Reading an antibody interface on a RelE/ParE-family toxin

The target is a RelE/ParE-family toxin from a type II toxin-antitoxin system, found in Myxococcia; the sequence used here may be one domain of a longer protein. In bacteria, toxins of this kind are normally held in check by a partner antitoxin.

Target sequence: MTRYRILPPAKEELRNASRWYEEQREGLGHVLLDEFEERLGLALEQPQAGTIVGVTARGLPIRRHRLRRFARYSILMFVDEDGTPTVLAFSHSSRDPEHWKDRIR

The binder is an antibody Fv, a heavy and a light variable domain. Its residues carry the prefixes H: and L:, while target residues have no prefix. Numbering runs sequentially along each chain, so it does not follow the usual antibody schemes.

Starting binder: VH: QVQLQESGPGLVKPSETLSLTCTVSGYFLSYFTIFGWIRQPPGKGLEWIGSIDVKGNTVYNPSLKTRVTISVDTSKNQFSLKLSSVTAADTAVYYCARVRTMNPDVDGPPQSYLAIWGQGTMVTVSS VL: QSALTQPPSASGSPGQSVTISCTGTSSDVGRYPDVSWYQQHPGKAPKLMIYEDGYRPSGVPDRFSGSKSGNTASLTVSGLQAEDEADYYCSSVDSSDKFVFGGGTKLTVL

In silico complex, binder last:
């Protein structure tokens, strides 16, 4: 099965967003999770897409991918050397744009 | 919102092939999308049959592996189950489900669960 | 594949707490990384209640909680209500992406 990695703080951000939307309308949290996975898939198909917002310690570009339907959220991720995407953050636009930077070491 | 709907014949003769389709609505199939088939004989527990991803990679319950084929048609948002050489023991409610993985670790066990279930369809194997 | 063992039944009175266990064998330690729990009312499809050992999907009451210690996962239902009467199944996934279910527990509210 195709896989990805998600750091614990990013996983919690995703869970919180999904729960919040599900409280707004039944099923909407699942739609958010589906768009999250769709966006990761597109990032693998189009590796030059997304805005470079930093680099890992090994020099891999960290890219921001904005969601389409849930446009206040962005995925911050890099593609590891083995081709596996690693998600560092699932950021709401209201947060400090650099809140995730202590997660790269 | 995501909905799953099973369809297919409710009655199948012994030795024939059981064939079911799950139609997915309200959802965009992605690189990481995984679906599963689960069955439940009347009055008994749940048995996982197999899973498939959008790329067509499958994993099957070893007890059914020789008789089961799962396939996906992304152009129709459908995935299908075929179970060959059925007997009365294959009489069950058949469910399709969305498998979700929140934190897959390529070096460790997957963290997967059956997030969304279809309503189920009864299939009876009888002459 | 590993078997998951659940008690066939459990019961409690309204307002009380009940705990349902889900145990693998000791040879399966690497096969219990995460357990999910499903509730099934008669004639209905199963519904996800707990994933990743202890997380609730939105819409599941906080009186449902999950935990794991060693080879045993537990579902605890506090403040038991009549609508909690149902069958409950645990499940896990091994490193080869194969699912296994426990045998199910019928919860009766007295």
């Amino acid at each position: 099965m195709t896989r990805y990695r998600i750091l614990p703080p990013a996983k919690e951000e995703l869970r919180n967003a999904s729960r919040w939307y599900e409280e707004q309308r039944e099923g909407l949290g699942h739609v958010l999770l589906d768009e999250f996975e769709e966006r990761l898939g597109l990032a693998l198909e189009q590796p030059q897409a997304g805005t470079i917002v930093g680099v890992t310690a090994r020099g891999l570009p960290i890219r921001r991918h904005r969601l389409r339907r849930f446009a206040r959220y962005s995925i911050l991720m890099f593609v590891d050397e083995d081709g596996t995407p690693t998600v560092l953050a699932f950021s709401h636009s209201s947060r400090d744009p650099e809140h995730w930077k202590d997660r790269i070491r | 919102q995501v909905q799953l709907q099973e369809s297919g014949p409710g009655l199948v003769k012994p030795s024939e092939t059981l064939s079911l389709t799950c139609t997915v609505s309200g959802y965009f199939l992605s690189y990481f999308t995984i679906f599963g088939w689960i069955r439940q004989p009347p009055g008994k527990g749940l048995e996982w049959i197999g899973s498939i991803d959008v790329k067509g990679n499958t994993v099957y319950n070893p007890s059914l592996k020789t008789r089961v084929t799962i396939s996906v048609d992304t152009s129709k948002n459908q995935f299908s189950l075929k179970l060959s050489s059925v007997t009365a023991a294959d009489t069950a409610v058949y469910y399709c489900a969305r498998v979700r993985t929140m934190n897959p670790d390529v070096d460790g066990p997957p963290q997967s669960y059956l997030a969304i279930w279809g309503q189920g369809t009864m299939v009876t194997v009888s002459s | 594949q590993s078997a998951l063992t659940q008690p066939p039944s459990a019961s409690g009175s309204p307002g009380q707490s009940v705990t349902i266990s889900c145990t693998g064998t000791s040879s399966d330690v690497g096969r219990y990384p995460d357990v999910s729990w499903y509730q099934q009312h008669p004639g209905k499809a199963p519904k996800l209640m707990i994933y990743e050992d202890g997380y609730r999907p939105s819409g599941v009451p906080d009186r449902f909680s999950g935990s794991k210690s060693g080879n045993t996962a537990s579902l605890t239902v506090s403040g038991l209500q009549a609508e909690d009467e149902a069958d409950y199944y645990c499940s896990s996934v091994d490193s080869s992406d194969k699912f296994v279910f426990g045998g199910g527990t019928k919860l009766t509210v007295l």

Every structure and every change in binding described here is computed by a model, and none of it is an experimental finding.

The site combines several kinds of surface. One helical stretch is rich in acid, with Asp34, Glu37, Glu38 and Glu45 lying among Leu33, Leu40 and Leu44. Another offers the basic residues Lys11, Arg15 and Arg19. The N-terminal residues Met1 to Arg3 and the strand residues Tyr4 to Ile6 also take part. In the starting model, H:Arg98 and H:Arg100 in CDR-H3 form salt bridges with Asp34 and Glu37, H:Phe32 in CDR-H1 sits against Tyr4, Leu40 and Leu44, and L:Glu52 in CDR-L2 pairs with Lys11 and Arg15. The best sequence so far is called the parent sequence, and each variant is compared with it.

The first variant carries H:D107W, in CDR-H3. Predicted change in binding: none to speak of, so the parent sequence stays as it is. H:Asp107 has no steady contact with the target, and neither does the tryptophan that replaces it. H:Arg100 gains a hydrogen bond to the backbone of His30, but this brings no predicted benefit. The likely reason for the flat result is that the side chain at 107 has no target residue to help or harm.

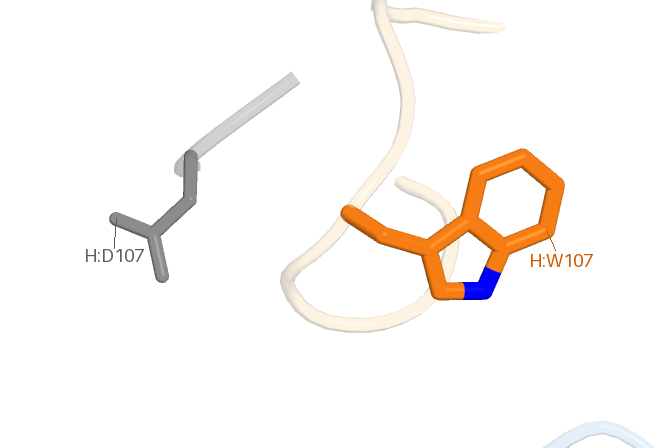
H:D107W, with the old side chain in gray and the new one in orange; no target residue (these would be blue) lies close enough to be drawn. Dashes in these pictures mark polar contacts in a single prediction; the text counts only contacts that most of the models share.

The next variant combines H:F32L/P104Y/D105I, one mutation in CDR-H1 and two in CDR-H3. Prediction: a better binder, and it becomes the parent sequence. H:Leu32 keeps most of the phenylalanine's contacts, including Glu37, Leu40 and Leu44, but gives up Thr2. H:Pro104 has no steady contact, whereas H:Tyr104 packs against Met1, Arg3 and Tyr4 and pairs with Tyr4 backbone to backbone. H:Ile105 makes only glancing contact with the strand. Elsewhere, H:Lys55 gains a salt bridge with Glu45, and H:Asn103 a hydrogen bond to the backbone of Ile6. The new tyrosine contacts may well help, but the mutations arrive together and none can be credited alone.

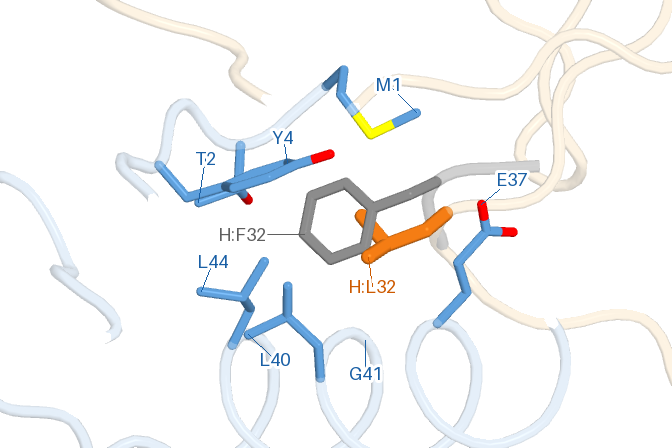
H:F32L, shown with Met1, Thr2, Tyr4, Glu37, Leu40, Gly41 and Leu44 of the target.

H:N103L changes that neighboring CDR-H3 asparagine. Against the target, this form is predicted to perform worse than the parent sequence, and it is dropped. H:Asn103 packs on Arg5 and Ile6 and hydrogen-bonds to the backbone of Ile6; H:Leu103 keeps only the packing on Ile6. A leucine side chain cannot hydrogen-bond, which probably accounts for the loss.

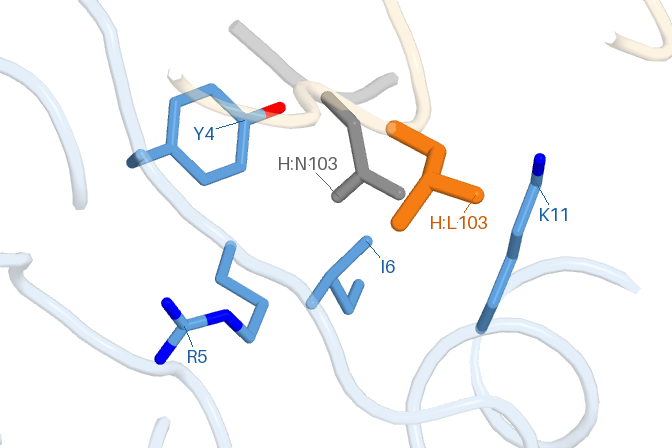
H:N103L, shown with Tyr4, Arg5, Ile6 and Lys11.

H:R100K swaps one positive charge for another in CDR-H3. In simulations of the complex with the target, it is predicted to bind far less favorably than the parent sequence, which stands. H:Arg100 packs on Leu33 and forms salt bridges with Asp34 and Glu37. With lysine, the model cannot settle on a trustworthy complex, so there are no new contacts to interpret. Charge alone seems not to be enough here; arginine's larger, flatter charged group may be what serves two acids at once.

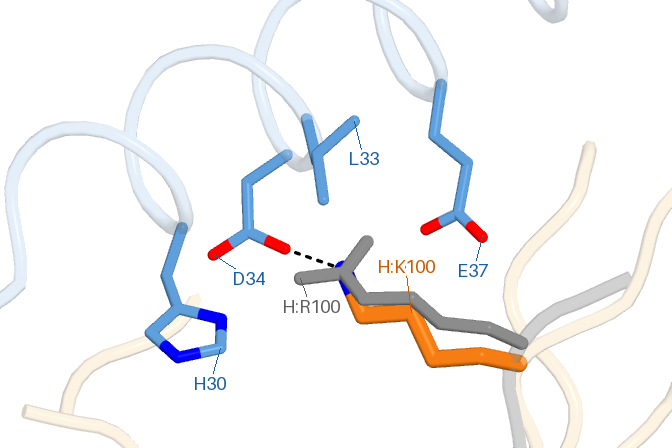
H:R100K, shown with His30, Leu33, Asp34 and Glu37.

H:R100S/L:Y51K/L:D97N changes the same arginine along with a light-chain framework residue and a CDR-L3 residue. The combination is predicted to weaken binding to the target severely, and the parent sequence is kept. L:Tyr51 and L:Asp97 make only slight contact, with Arg15 and Arg3 respectively, while H:Arg100 holds its two acids. Again the model yields no reliable complex. Losing the arginine's charge is a plausible cause, though the grouped mutations cannot prove it.

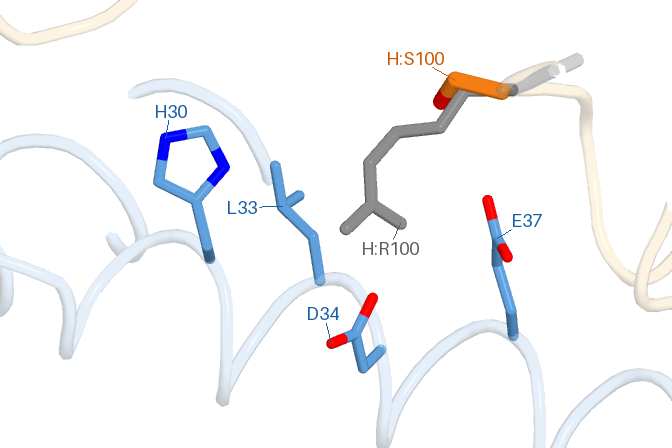
H:R100S laid onto the earlier design's pose, with His30, Leu33, Asp34 and Glu37.

H:Y31N sits in CDR-H1, next to H:Leu32. I'd call it a predicted winner for binding the target, and it joins the parent sequence. H:Tyr31 only packs, on Gly41 and Glu45. H:Asn31 still packs on both and adds hydrogen bonds to the backbone of Gly41 and to Glu45. A small polar side chain probably suits this spot because it can meet polar groups that the tyrosine leaves unsatisfied.

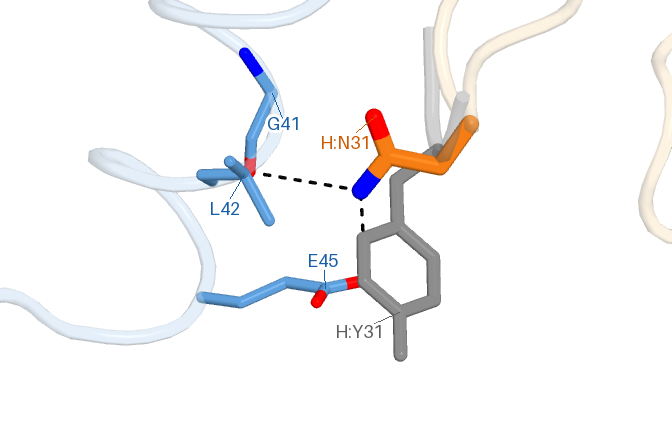
H:Y31N, shown with Gly41, Leu42 and Glu45.

H:M102L exchanges one greasy CDR-H3 side chain for another. Predicted change in binding: a decrease, so the mutation is not kept. H:Met102 packs on Lys11 and Leu14, while H:Leu102 makes only loose contact with them and with Tyr4 and Ile6. The shorter, branched side chain likely fills this space less well.

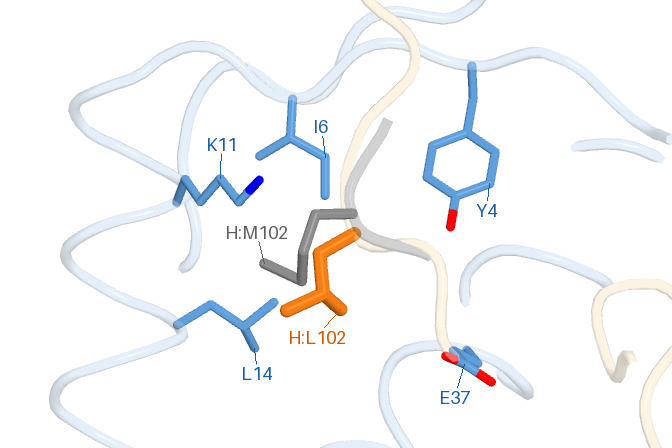
H:M102L, shown with Tyr4, Ile6, Lys11, Leu14 and Glu37.

H:Y104L replaces the CDR-H3 tyrosine and leaves the rest of the parent sequence alone. Prediction: a worse binder, and the tyrosine stays. On paper the contacts are the same: packing on Met1, Arg3 and Tyr4, and the backbone pairing with Tyr4. The contacts therefore don't explain the drop, although the loss of the aromatic ring is a reasonable suspect.

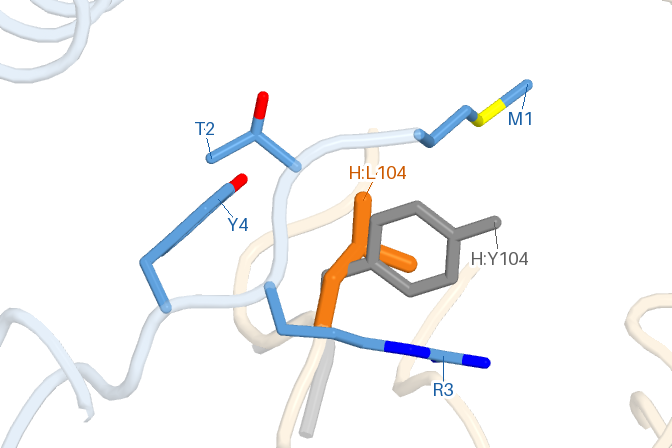
H:Y104L, shown with Met1, Thr2, Arg3 and Tyr4.

H:L32F puts the original phenylalanine back into CDR-H1. Against the target, this form is predicted to perform far worse than the parent sequence, so leucine is retained. H:Phe32 packs on Gly41, Leu44 and Glu45 but loses Tyr4, Glu37 and Leu40, and H:Asn31 loses its contacts with Gly41. The bulkier ring probably does not fit beside the asparagine as leucine does.

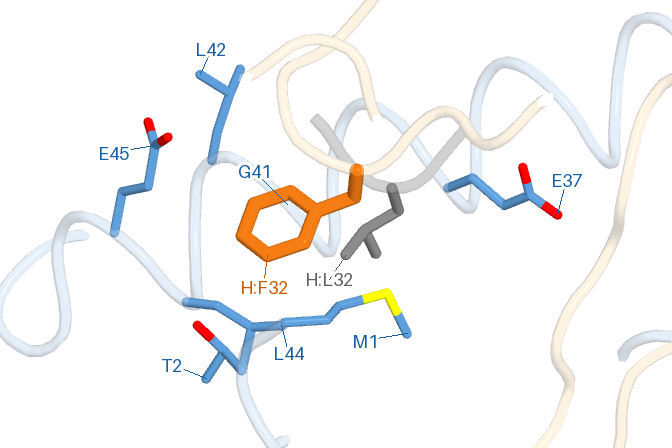
H:L32F, shown with Met1, Thr2, Glu37, Gly41, Leu42, Leu44 and Glu45.

H:R100Y returns to the CDR-H3 arginine. In simulations of the complex, it is predicted to bind less favorably than the parent sequence, which is unchanged. H:Tyr100 packs on Leu33 and Asp34 and hydrogen-bonds to Asp34, while H:Tyr27 and H:Thr33 pick up hydrogen bonds to Glu37. These seem a poor trade for the lost salt bridges, since tyrosine carries no positive charge to set against the acids.

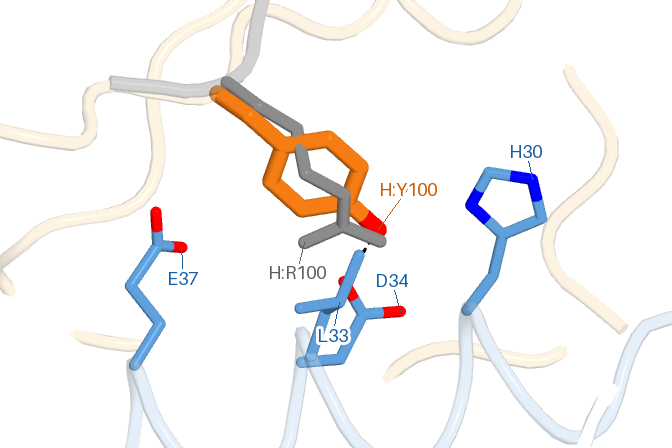
H:R100Y, shown with His30, Leu33, Asp34 and Glu37.

H:S30H/H:T33D/L:Y55R touches CDR-H1 twice and CDR-L2 once. Together the mutations are predicted to weaken binding to the target, and none is carried forward. H:His30 extends the serine's packing on Glu38 to Glu37. H:Asp33 brings a negative charge close to Glu37. L:Arg55 replaces a tyrosine that packs on and hydrogen-bonds to Arg15; it gains a salt bridge with Glu12 but sits near Arg15 and Arg19. Like charges close to each other may be the cost, though which mutation matters most is unresolved.

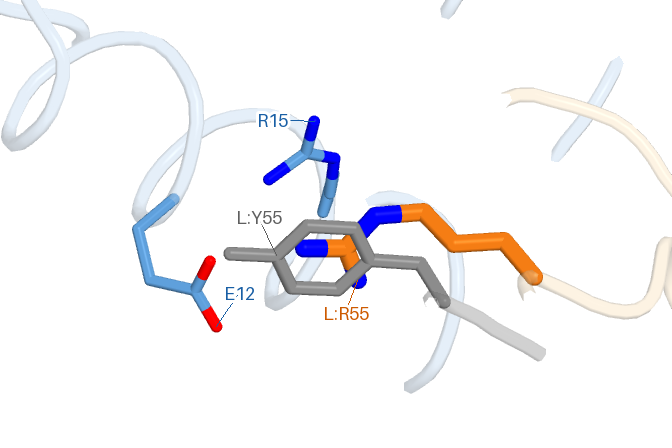
L:Y55R, shown with Glu12 and Arg15.

H:R98T replaces the other CDR-H3 arginine. I'd call it a heavy loser for predicted binding, and the parent sequence holds. H:Arg98 forms salt bridges with Asp34 and Glu37. Threonine has no charge to offer them, which probably matters, and the model no longer places the complex with confidence.

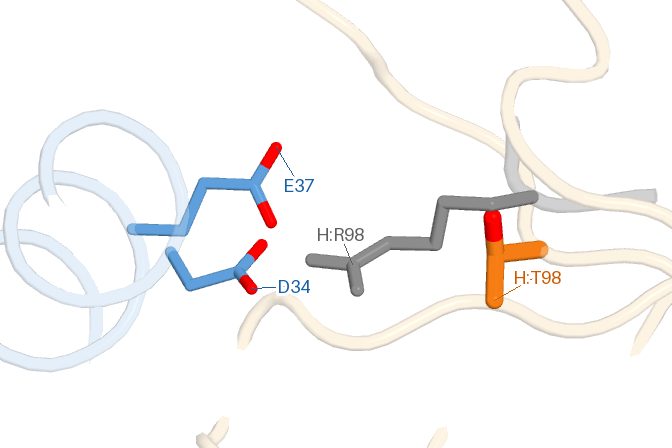
H:R98T, shown with Asp34 and Glu37.

H:D53Y/R98A/R100L changes a CDR-H2 residue and both arginines. Predicted change in binding: a large decrease, so all three are discarded. H:Asp53 packs on Met1, and the arginines hold Asp34 and Glu37; none of the replacements makes steady contact, and the antibody settles in a different pose. Stripping both positive charges from an acidic surface is the likeliest reason, but the effects are not separated.

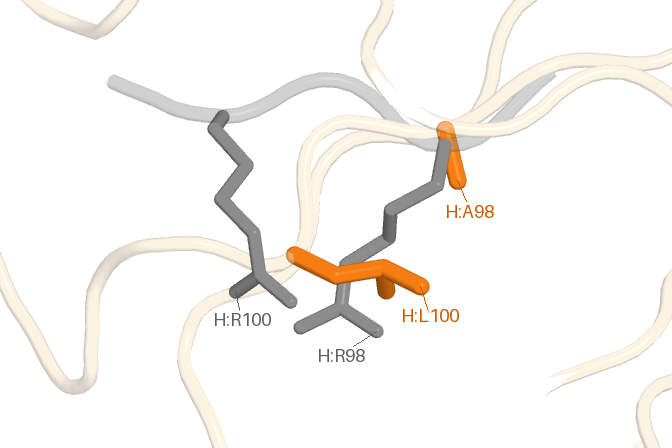
H:R98A and H:R100L, with the old binder laid onto the new pose; no target residue lies close enough to be drawn.

L:Y55Q changes the CDR-L2 tyrosine alone. Prediction: a better binder, and glutamine enters the parent sequence. L:Tyr55 packs on and hydrogen-bonds to Arg15; L:Gln55 keeps only the packing. On the heavy chain, H:Asn103 gains packing on Arg5, and H:Tyr104 reaches Thr2. The direct contacts at 55 don't explain the gain; perhaps the smaller side chain lets the rest of the interface settle better.

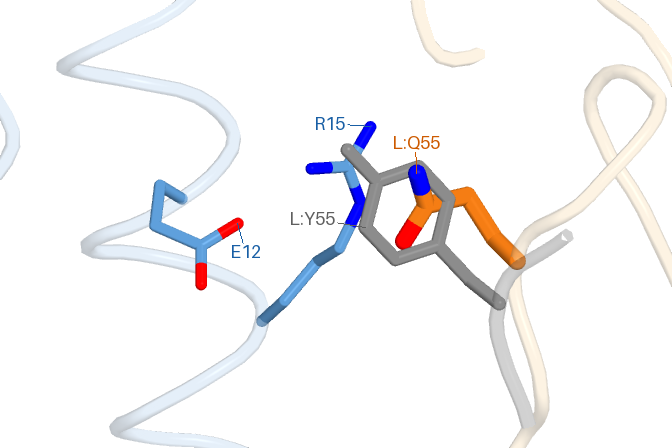
L:Y55Q, shown with Glu12 and Arg15.

L:Q55D keeps a small side chain at that position but gives it a negative charge. Against the target, this form is predicted to perform far worse than the parent sequence, and glutamine remains. L:Asp55 still packs on Arg15 and even gains a salt bridge with it. Meanwhile H:Leu32 loses Glu37, H:Asn103 loses Arg5 and H:Val106 loses Arg3. The new salt bridge evidently does not make up for this in the model, and the contacts don't show why the heavy chain loosens.

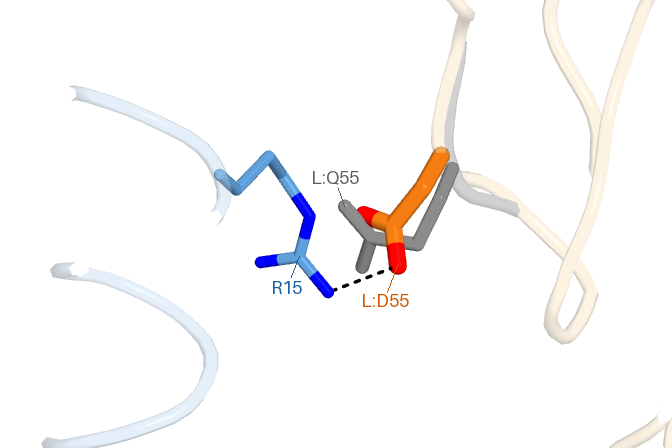
L:Q55D, shown with Arg15.

L:S58R places a large, positive side chain elsewhere in CDR-L2. In simulations of the complex, it is predicted to bind far less favorably than the parent sequence, and serine is kept. L:Ser58 packs on Arg19 and Glu22. L:Arg58 keeps Glu22 and gains a salt bridge with Glu23, but loses Arg19, and H:Tyr104 loses Thr2. Size, together with positive charge near Arg19, is a likely problem.

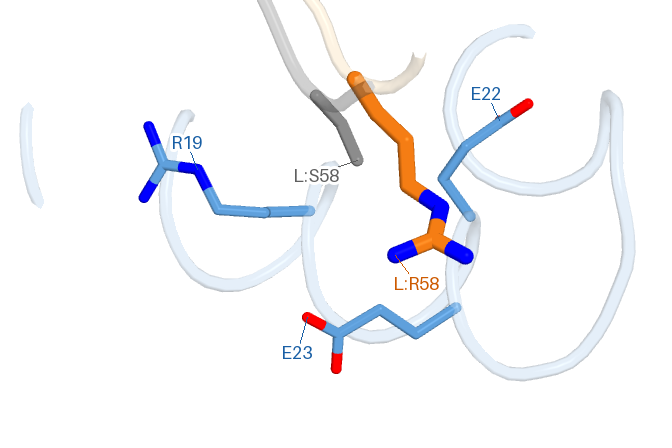
L:S58R, shown with Arg19, Glu22 and Glu23.

H:N57S/H:T101V/L:Q55Y alters CDR-H2, CDR-H3 and CDR-L2. The set is predicted to weaken binding to the target drastically, so the parent sequence stands. Position H:57 has no steady contact before or after, and H:Val101 keeps the backbone hydrogen bond to Tyr4 that threonine made. L:Tyr55 restores the hydrogen bond to Arg15. These contacts give no reason for so large a drop, and the blame cannot be assigned.

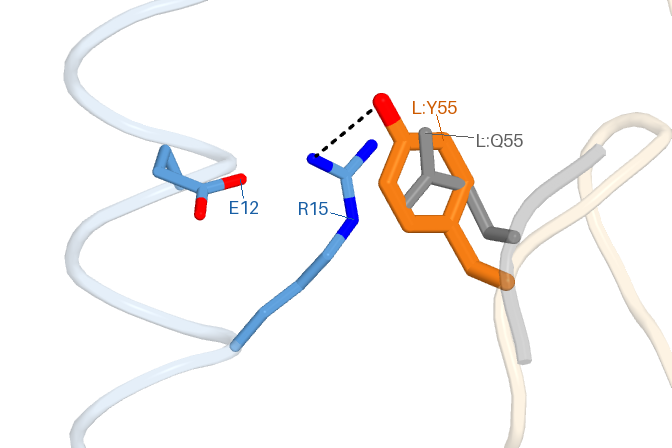
L:Q55Y, shown with Glu12 and Arg15.

The best design is therefore the starting antibody with H:Y31N, H:F32L, H:P104Y, H:D105I and L:Y55Q, and its predicted binding is far stronger than that of the start.

Final binder: VH: QVQLQESGPGLVKPSETLSLTCTVSGYFLSNLTIFGWIRQPPGKGLEWIGSIDVKGNTVYNPSLKTRVTISVDTSKNQFSLKLSSVTAADTAVYYCARVRTMNYIVDGPPQSYLAIWGQGTMVTVSS VL: QSALTQPPSASGSPGQSVTISCTGTSSDVGRYPDVSWYQQHPGKAPKLMIYEDGQRPSGVPDRFSGSKSGNTASLTVSGLQAEDEADYYCSSVDSSDKFVFGGGTKLTVL

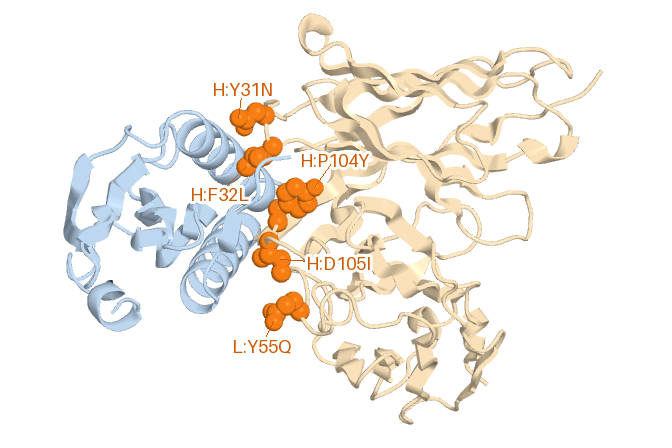
The whole final complex, with the target in pale blue, the binder in pale orange and the side chains that differ from the start as orange spheres.

What does this target want from a binder? The predictions favor arginine at H:98 and H:100, opposite Asp34 and Glu37. At H:100, lysine and tyrosine are each predicted to be worse on their own, so neither charge nor hydrogen bonding by itself seems enough; at H:98, threonine alone is predicted to be very costly. Beside them, the predictions favor a compact leucine at H:32 and a small polar asparagine at H:31, near Gly41 and Glu45. Along the target's strand, they favor asparagine at H:103 to reach the backbone of Ile6, tyrosine at H:104 near Met1 to Tyr4, and methionine at H:102 against Lys11; leucine is predicted to be worse at all three. H:Ile105 is never tried alone, so its share remains unknown.

On the light chain, the predictions favor neutral glutamine at L:55 and small serine at L:58. Glutamine beats tyrosine and aspartate in single swaps, while arginine at L:55 is tried only in company. The things to avoid, as the predictions have it, are losing positive charge opposite Asp34 and Glu37, placing a large positive side chain at L:58, and trusting a new salt bridge to guarantee a gain: L:Asp55 and L:Arg58 each form one and are still predicted to bind far worse. Negative charge near Glu37 is also suspect, though it is seen only within a group of mutations.